# Fitting a nanobody to a strand and a basic helix

A protein strand offers backbone hydrogen bonds that need precise alignment, while a helix rich in lysine and arginine offers charged tips on long, greasy stems. This site, on an HTH dtxR-type domain-containing protein from Thermoprotei, asks a nanobody to accommodate both. All structures and outcomes here are computed predictions, and no binding has been measured.

Target sequence: MEKHVLTVTIDLNALAHRLIGSKKQYIRPQELAYELSISVRSAGKLLSRLAKMGYVEKWSKNLYRIKH

Starting nanobody: QVQLQESGGGLVQAGGSLRLSCAASGNISSLYTIGWYRQAPGKERELVASIVGRNGIVYADSVKGRFTISRDNAKNTVYLQMNSLKPEDTAVYYCAASNRVTVTPSGDVTDVIDYWGQGTQVTVSS

Predicted structure:
Amino acid sequence: MEKHVLTVTIDLNALAHRLIGSKKQYIRPQELAYELSISVRSAGKLLSRLAKMGYVEKWSKNLYRIKH
Amino acid sequence: QVQLQESGGGLVQAGGSLRLSCAASGNISSLYTIGWYRQAPGKERELVASIVGRNGIVYADSVKGRFTISRDNAKNTVYLQMNSLKPEDTAVYYCAASNRVTVTPSGDVTDVIDYWGQGTQVTVSS
Repeated sequence: MEKHVLTVTIDLNALAHRLIGSKKQYIRPQELAYELSISVRSAGKLLSRLAKMGYVEKWSKNLYRIKH
Repeated sequence: QVQLQESGGGLVQAGGSLRLSCAASGNISSLYTIGWYRQAPGKERELVASIVGRNGIVYADSVKGRFTISRDNAKNTVYLQMNSLKPEDTAVYYCAASNRVTVTPSGDVTDVIDYWGQGTQVTVSS
């Protein structure tokens, strides 16, 4: 397998502020992946991290509630 | 700018306890991830414990049940209580603060440490 992969750096506080400022009540990993141009797996791990930080909560499988 | 100042390291016998302190100063947001890393001789630096944002606490598997991380927001200080110390815990312990992560295509999410303390030596003798 080729190892030509892209690694990105993300500011978690900036991302959290963007989500809260968006007025969305929910977000899916697929939506975040599209916005950030990253894999769905990575987006899911980011949302899990944001949940540990208190910015979102896992609402159901593949759905996170944004805490306002 | 953020400055991190560790204290509390030293020499202790196996089974003993130490409490490390990390005083943070400067413009540190309560949203930073703050925690402890350690580096033993000949090994890579590894996460020991961290406070992630408002609600999260993470421990390395090797220290769960023995170490406790806590925060005093009024003093802007993070503590690591280390109990039941083992010789394998011997390392330089670093306080670290982060608000960024790297994301790999495989889905690994790793903290990018924005600020490091100078380190404090913990030595656990047999």

Numbering runs sequentially along each chain, without an antibody scheme. Initially, the binder's CDR3 loop pairs its backbone at N99, V101 and V103 with target L12, I10 and V8, respectively. Each mutant is built on and compared with the parent, the best design so far, and only improvements are carried forward.

## 1. G53T

Binder G53, in CDR2, grazes target M53. The mutant is predicted to bind worse and has no reliable docking arrangement. Threonine may need more room, or restrict a backbone shape that glycine allows.

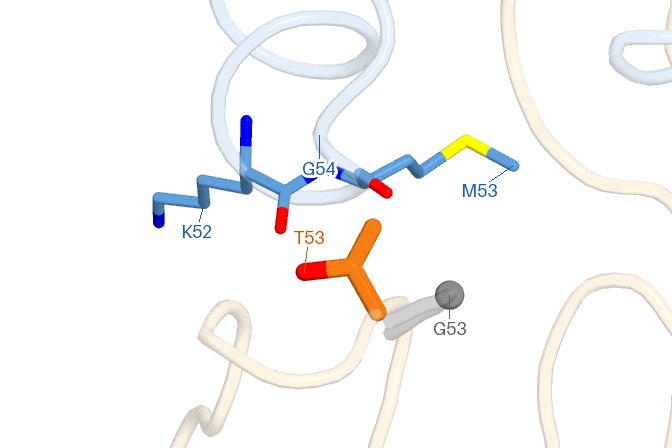
G53T overlaid on the parent's pose, with the old residue gray, the new one orange, and target K52, M53 and G54 blue. These views use one predicted model apiece and draw its polar contacts as dashes; the text counts only contacts that most of the models share.

## 2. L31V

In CDR1, L31 also makes marginal contact with target M53. Computed binding is essentially unchanged. The shorter valine has no consistent partner, suggesting that leucine's contact contributes little.

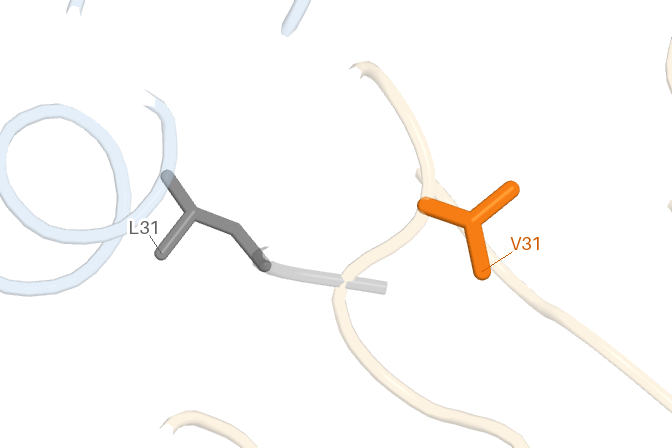
L31V, with the parent overlaid on the mutant's pose.

## 3. V103K

Binder V103 shares a backbone hydrogen bond with target V8. The predicted effect of lysine is negative, and the binder's placement becomes uncertain. Lysine could form the same backbone bond, so its length or charge probably suits these largely hydrophobic surroundings poorly.

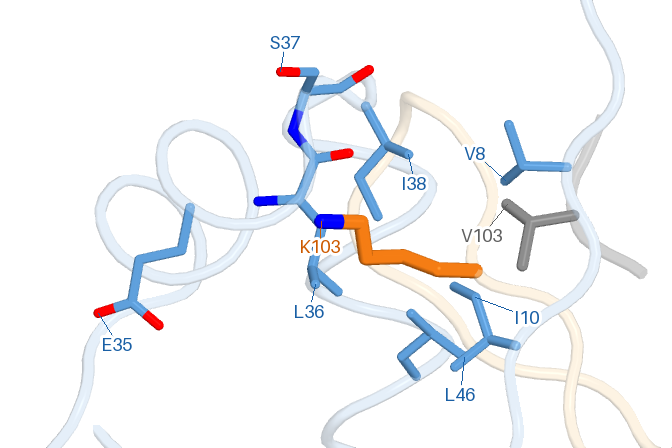
V103K overlaid on the parent's pose, near target V8, I10, I38 and L46.

## 4. L31I

Isoleucine replaces the CDR1 leucine that brushes target M53. This mutant is predicted to bind about as well as the parent. I31 finds no lasting contact, and new packing between binder V101 and target R49 brings no evident benefit.

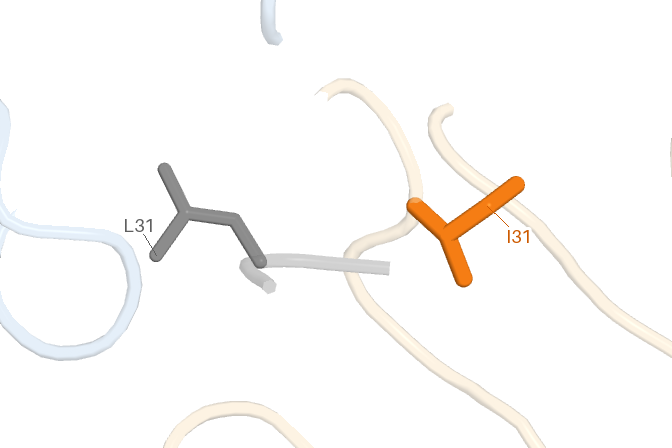
L31I, with the parent overlaid on the mutant's pose.

## 5. R54P

CDR2 residue R54 lightly touches target M53 and G54. The predicted effect is neutral. Proline rests against target M53 and binder V52 meets target K52, perhaps compensating for whatever arginine supplies.

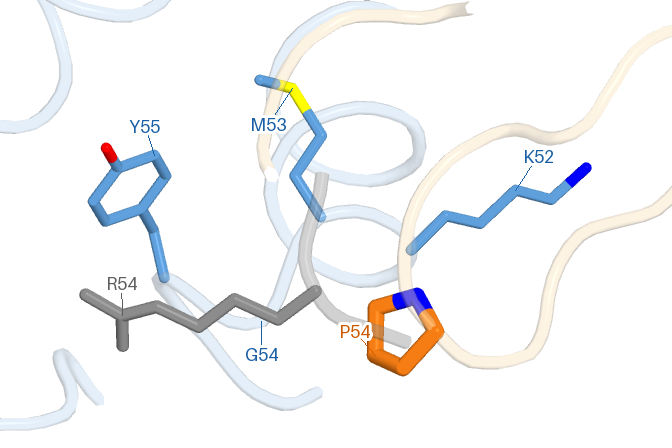
R54P beside target K52, M53, G54 and Y55.

## 6. L31I+D111S

Binder L31 skims target M53, while D111, in CDR3, forms a salt bridge with target R49. Computed binding goes down sharply, and no dependable complex emerges. Because L31I alone is neutral, D111S is the likelier cause: serine may be too short to maintain a polar contact with the arginine.

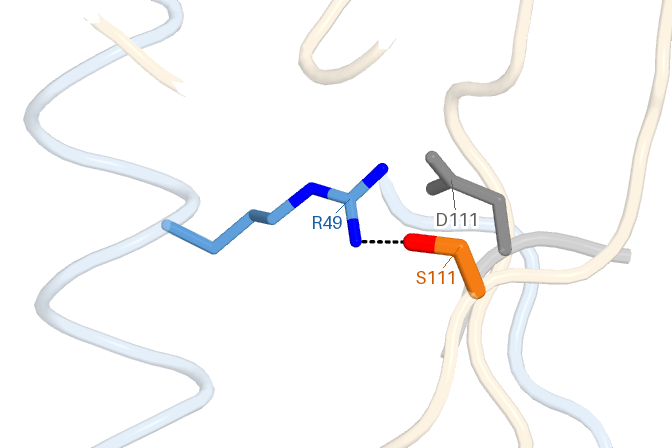
D111S beside target R49.

## 7. T102K+S106F

Within CDR3, T102 grazes target T7, V8 and T9, and S106 just reaches target R41. Together the mutations leave computed binding about level. K102 lies against target T7 and binder V103 gains packing with target I10, but F106 remains peripheral. Extra contact need not mean a better design.

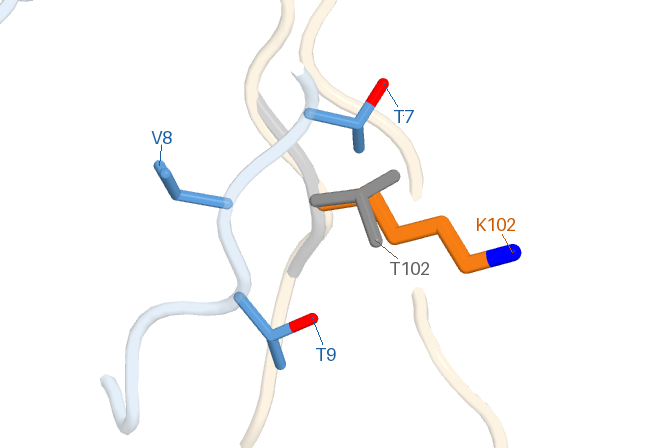
T102K beside target T7, V8 and T9.

## 8. P105S

P105, in CDR3, sits against target V5 and L6. With serine, the nanobody is predicted to bind worse and cannot be placed reliably. A small polar side chain may offer too little surface to this hydrophobic stretch.

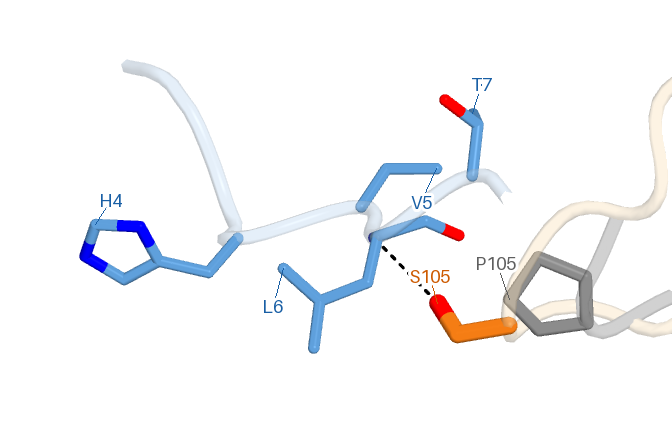
P105S beside target H4, V5, L6 and T7.

## 9. D108E

CDR3 residue D108 has only a glancing contact with target K45. Lengthening the acid has a neutral predicted effect. Glutamate finds no stable partner, a reminder that nearby opposite charges do not guarantee a salt bridge. Elsewhere, binder R54 gains contact with target Y55.

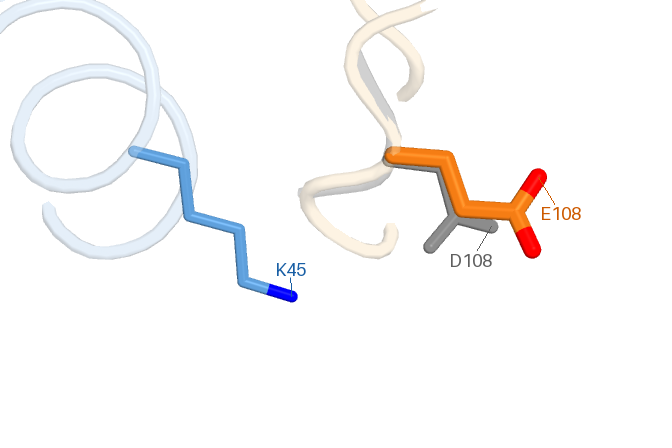
D108E beside target K45.

## 10. S106R

Binder S106 lies at the fringe of target R41. Computed binding holds steady with arginine. A hydrogen bond to R41 appears, but it involves backbone and may owe little to the new side chain. The starting design is still the parent.

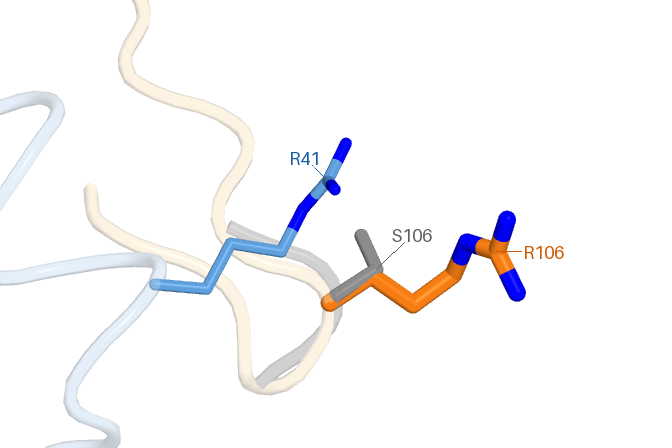
S106R beside target R41.

## 11. T102N+T104Y

Both CDR3 threonines make faint contacts: T102 with target T7, V8 and T9, and T104 with target L6, T7 and S42. The predicted effect is strongly positive, and this mutant becomes the parent.

N102 hydrogen-bonds to target T9, and both new side chains lean on target T7. An amide and a broad aromatic ring plausibly reinforce the backbone pairing, though neither mutation can be credited separately.

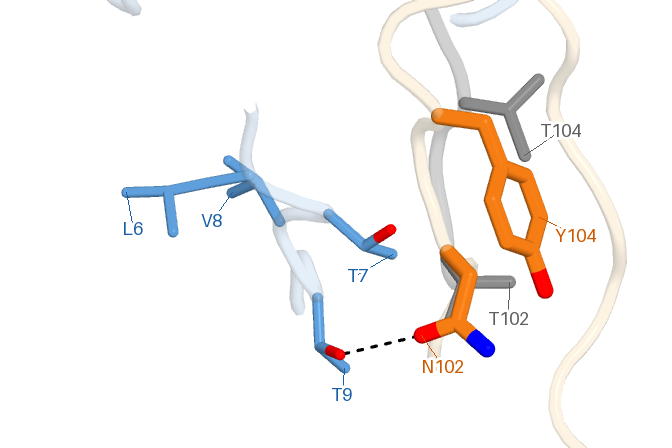
T102N+T104Y along target L6, T7, V8 and T9.

## 12. D111N

Binder D111, salt-bridged to target R49, becomes a neutral amide of similar size. Computed binding goes up substantially, and D111N is carried forward.

N111 hydrogen-bonds to R49, while binder V103 loses its packing with target L46. Alongside the serine result, this suggests that reach and hydrogen-bond geometry matter more than charge. The contacts do not explain why the gain is so large.

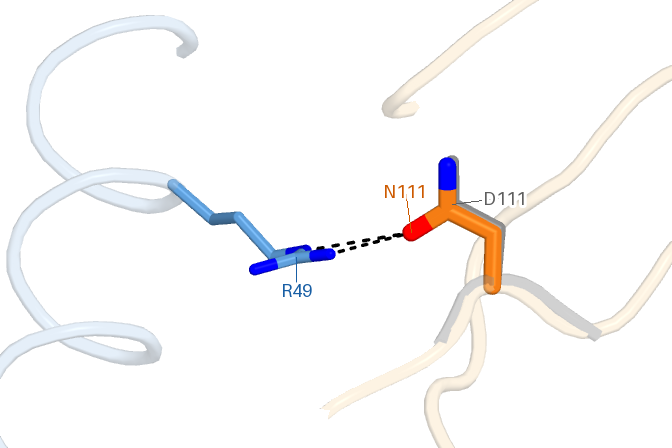
D111N beside target R49.

## 13. Y32F

CDR1 residue Y32 nestles among target L12, R49, K52 and M53. Without its hydroxyl, the nanobody is predicted to bind much worse.

Phenylalanine retains only L12 and M53. Binder V109 also leaves target S42, although binder G107 gains a backbone hydrogen bond to target K45. The hydroxyl may help seat the ring where hydrophobic and charged surfaces meet.

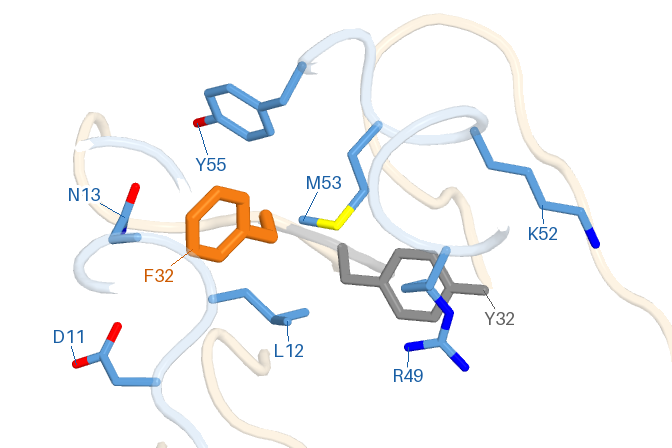
Y32F among target L12, R49, K52 and M53.

## 14. V101I

Binder V101 pairs its backbone with target I10 and rests against target L12. The predicted effect is strongly negative, leaving no well-defined binding arrangement. Isoleucine adds just one carbon, so the space here is probably too tight to accept it without disturbing the pairing.

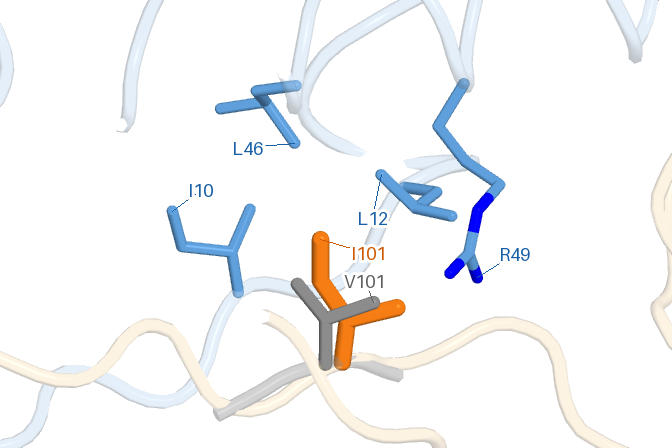
V101I among target I10, L12, L46 and R49.

## 15. R100K

R100, in CDR3, stretches across target T9, I10 and D11. Computed binding goes down. Lysine keeps the charge and the same partners, and binder V103 regains target L46, so the contacts leave the decline unexplained.

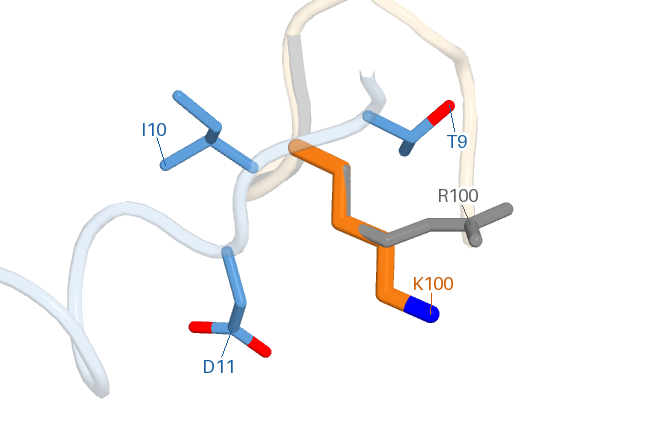
R100K beside target T9, I10 and D11.

## 16. P105R

In the current parent, P105 lies against target H4, V5 and L6. The mutant is predicted to bind better and becomes the parent.

R105 contacts target M1 and V5, pairs backbones with V5 and makes a backbone hydrogen bond to target T7. Binder N102 shifts its packing from target T7 to L6. Binder V103 shifts from target I10 to V8 and adds a backbone bond with T7.

Arginine supplies the backbone NH that proline lacks, which may extend the pairing. Serine has that NH too, so the long side chain probably matters as well.

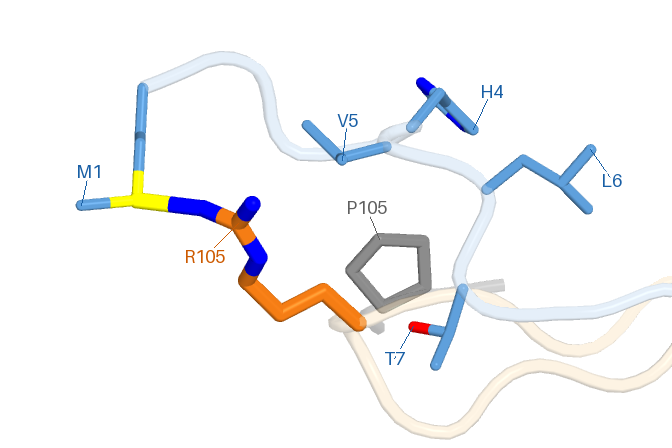
P105R beside target M1, H4, V5, L6 and T7.

## 17. N99G

Binder N99 hydrogen-bonds to target D11 and N13, besides pairing backbones with L12. Removing its side chain sends computed binding steeply down. The L12 bond survives, but the others vanish, as does binder S30's backbone hydrogen bond to target N13. The amide apparently organizes a polar network at this end of the interface.

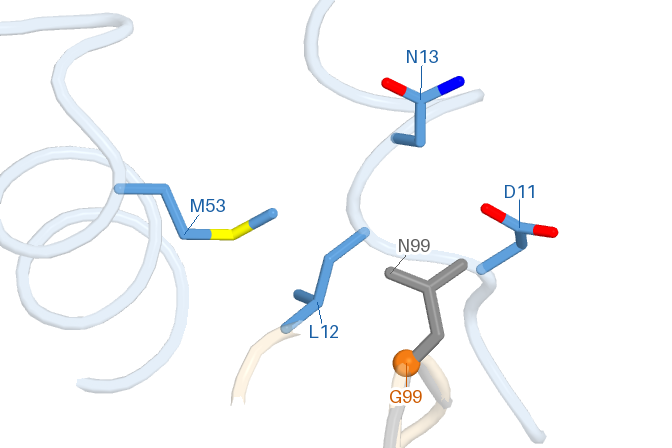
N99G beside target D11, L12, N13 and M53.

## 18. V103F

Binder V103 now pairs with the backbone of target T7 and V8 and fits against V8 and I38. With phenylalanine, the design is predicted to bind far worse.

The pairing persists, and the ring touches target V8, I10, S42 and L46. However, binder S106 loses its hydrogen bond to target R41, and binder G107 and V109 lose their contacts with target S42. The bulky ring probably pries the loop away from the helix.

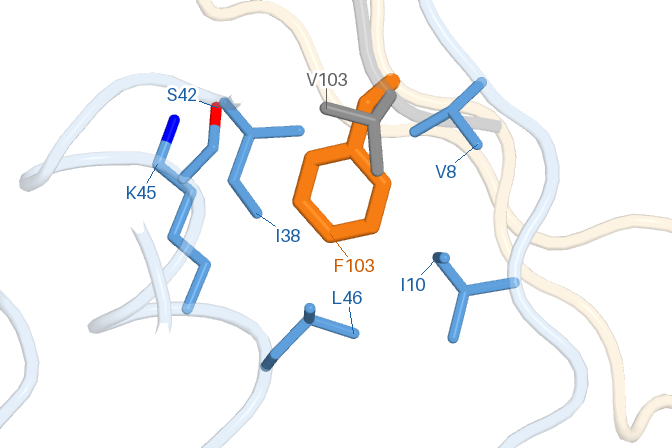
V103F among target V8, I10, I38, S42 and L46.

## 19. S106G

In this parent, S106 makes a backbone hydrogen bond to target R41. Computed binding scarcely changes, so serine stays. Glycine preserves the bond, consistent with the side chain contributing little.

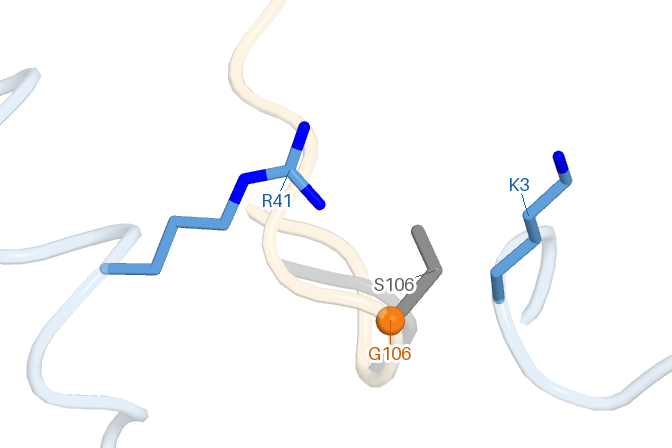
S106G near target K3 and R41.

## What the target wants

The best design is mutant 16, carrying T102N+T104Y+P105R+D111N, and it is predicted to bind far better than the starting nanobody.

Final sequence: QVQLQESGGGLVQAGGSLRLSCAASGNISSLYTIGWYRQAPGKERELVASIVGRNGIVYADSVKGRFTISRDNAKNTVYLQMNSLKPEDTAVYYCAASNRVNVYRSGDVTNVIDYWGQGTQVTVSS

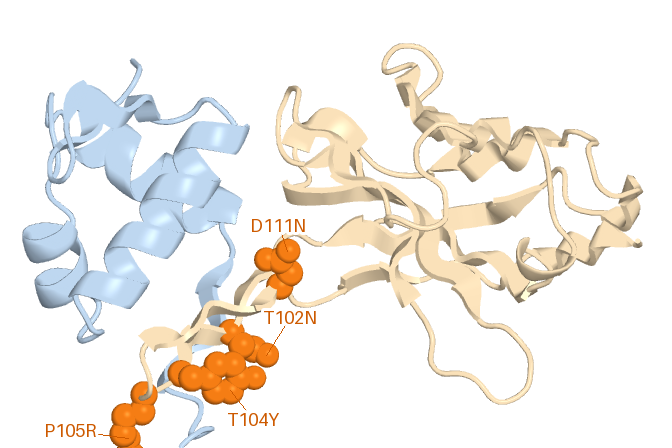
The final complex, with the target pale blue, the binder pale orange and side chains changed from the start as orange spheres.

The predictions favor a CDR3 that pairs its backbone along target V5 to L12 while staying close to the helix bearing R41 to R49. On the binder, they favor compact valines at 101 and 103, a hydrogen-bonding asparagine at 99, long arginines at 100 and 105, and the amide and aromatic combination of N102 and Y104. Near target R49, they prefer a neutral amide at binder position 111 and tyrosine, with its hydroxyl, at 32.

Binder positions 31, 54, 106 and 108 tolerate the substitutions tried without predicted gain. The predictions disfavor larger residues at 101 or 103, threonine at 53, glycine at 99, and serine at 105 and probably 111. Even conservative swaps such as Y32F and R100K lower computed binding, so chemical resemblance is a poor guarantee at the heart of this interface.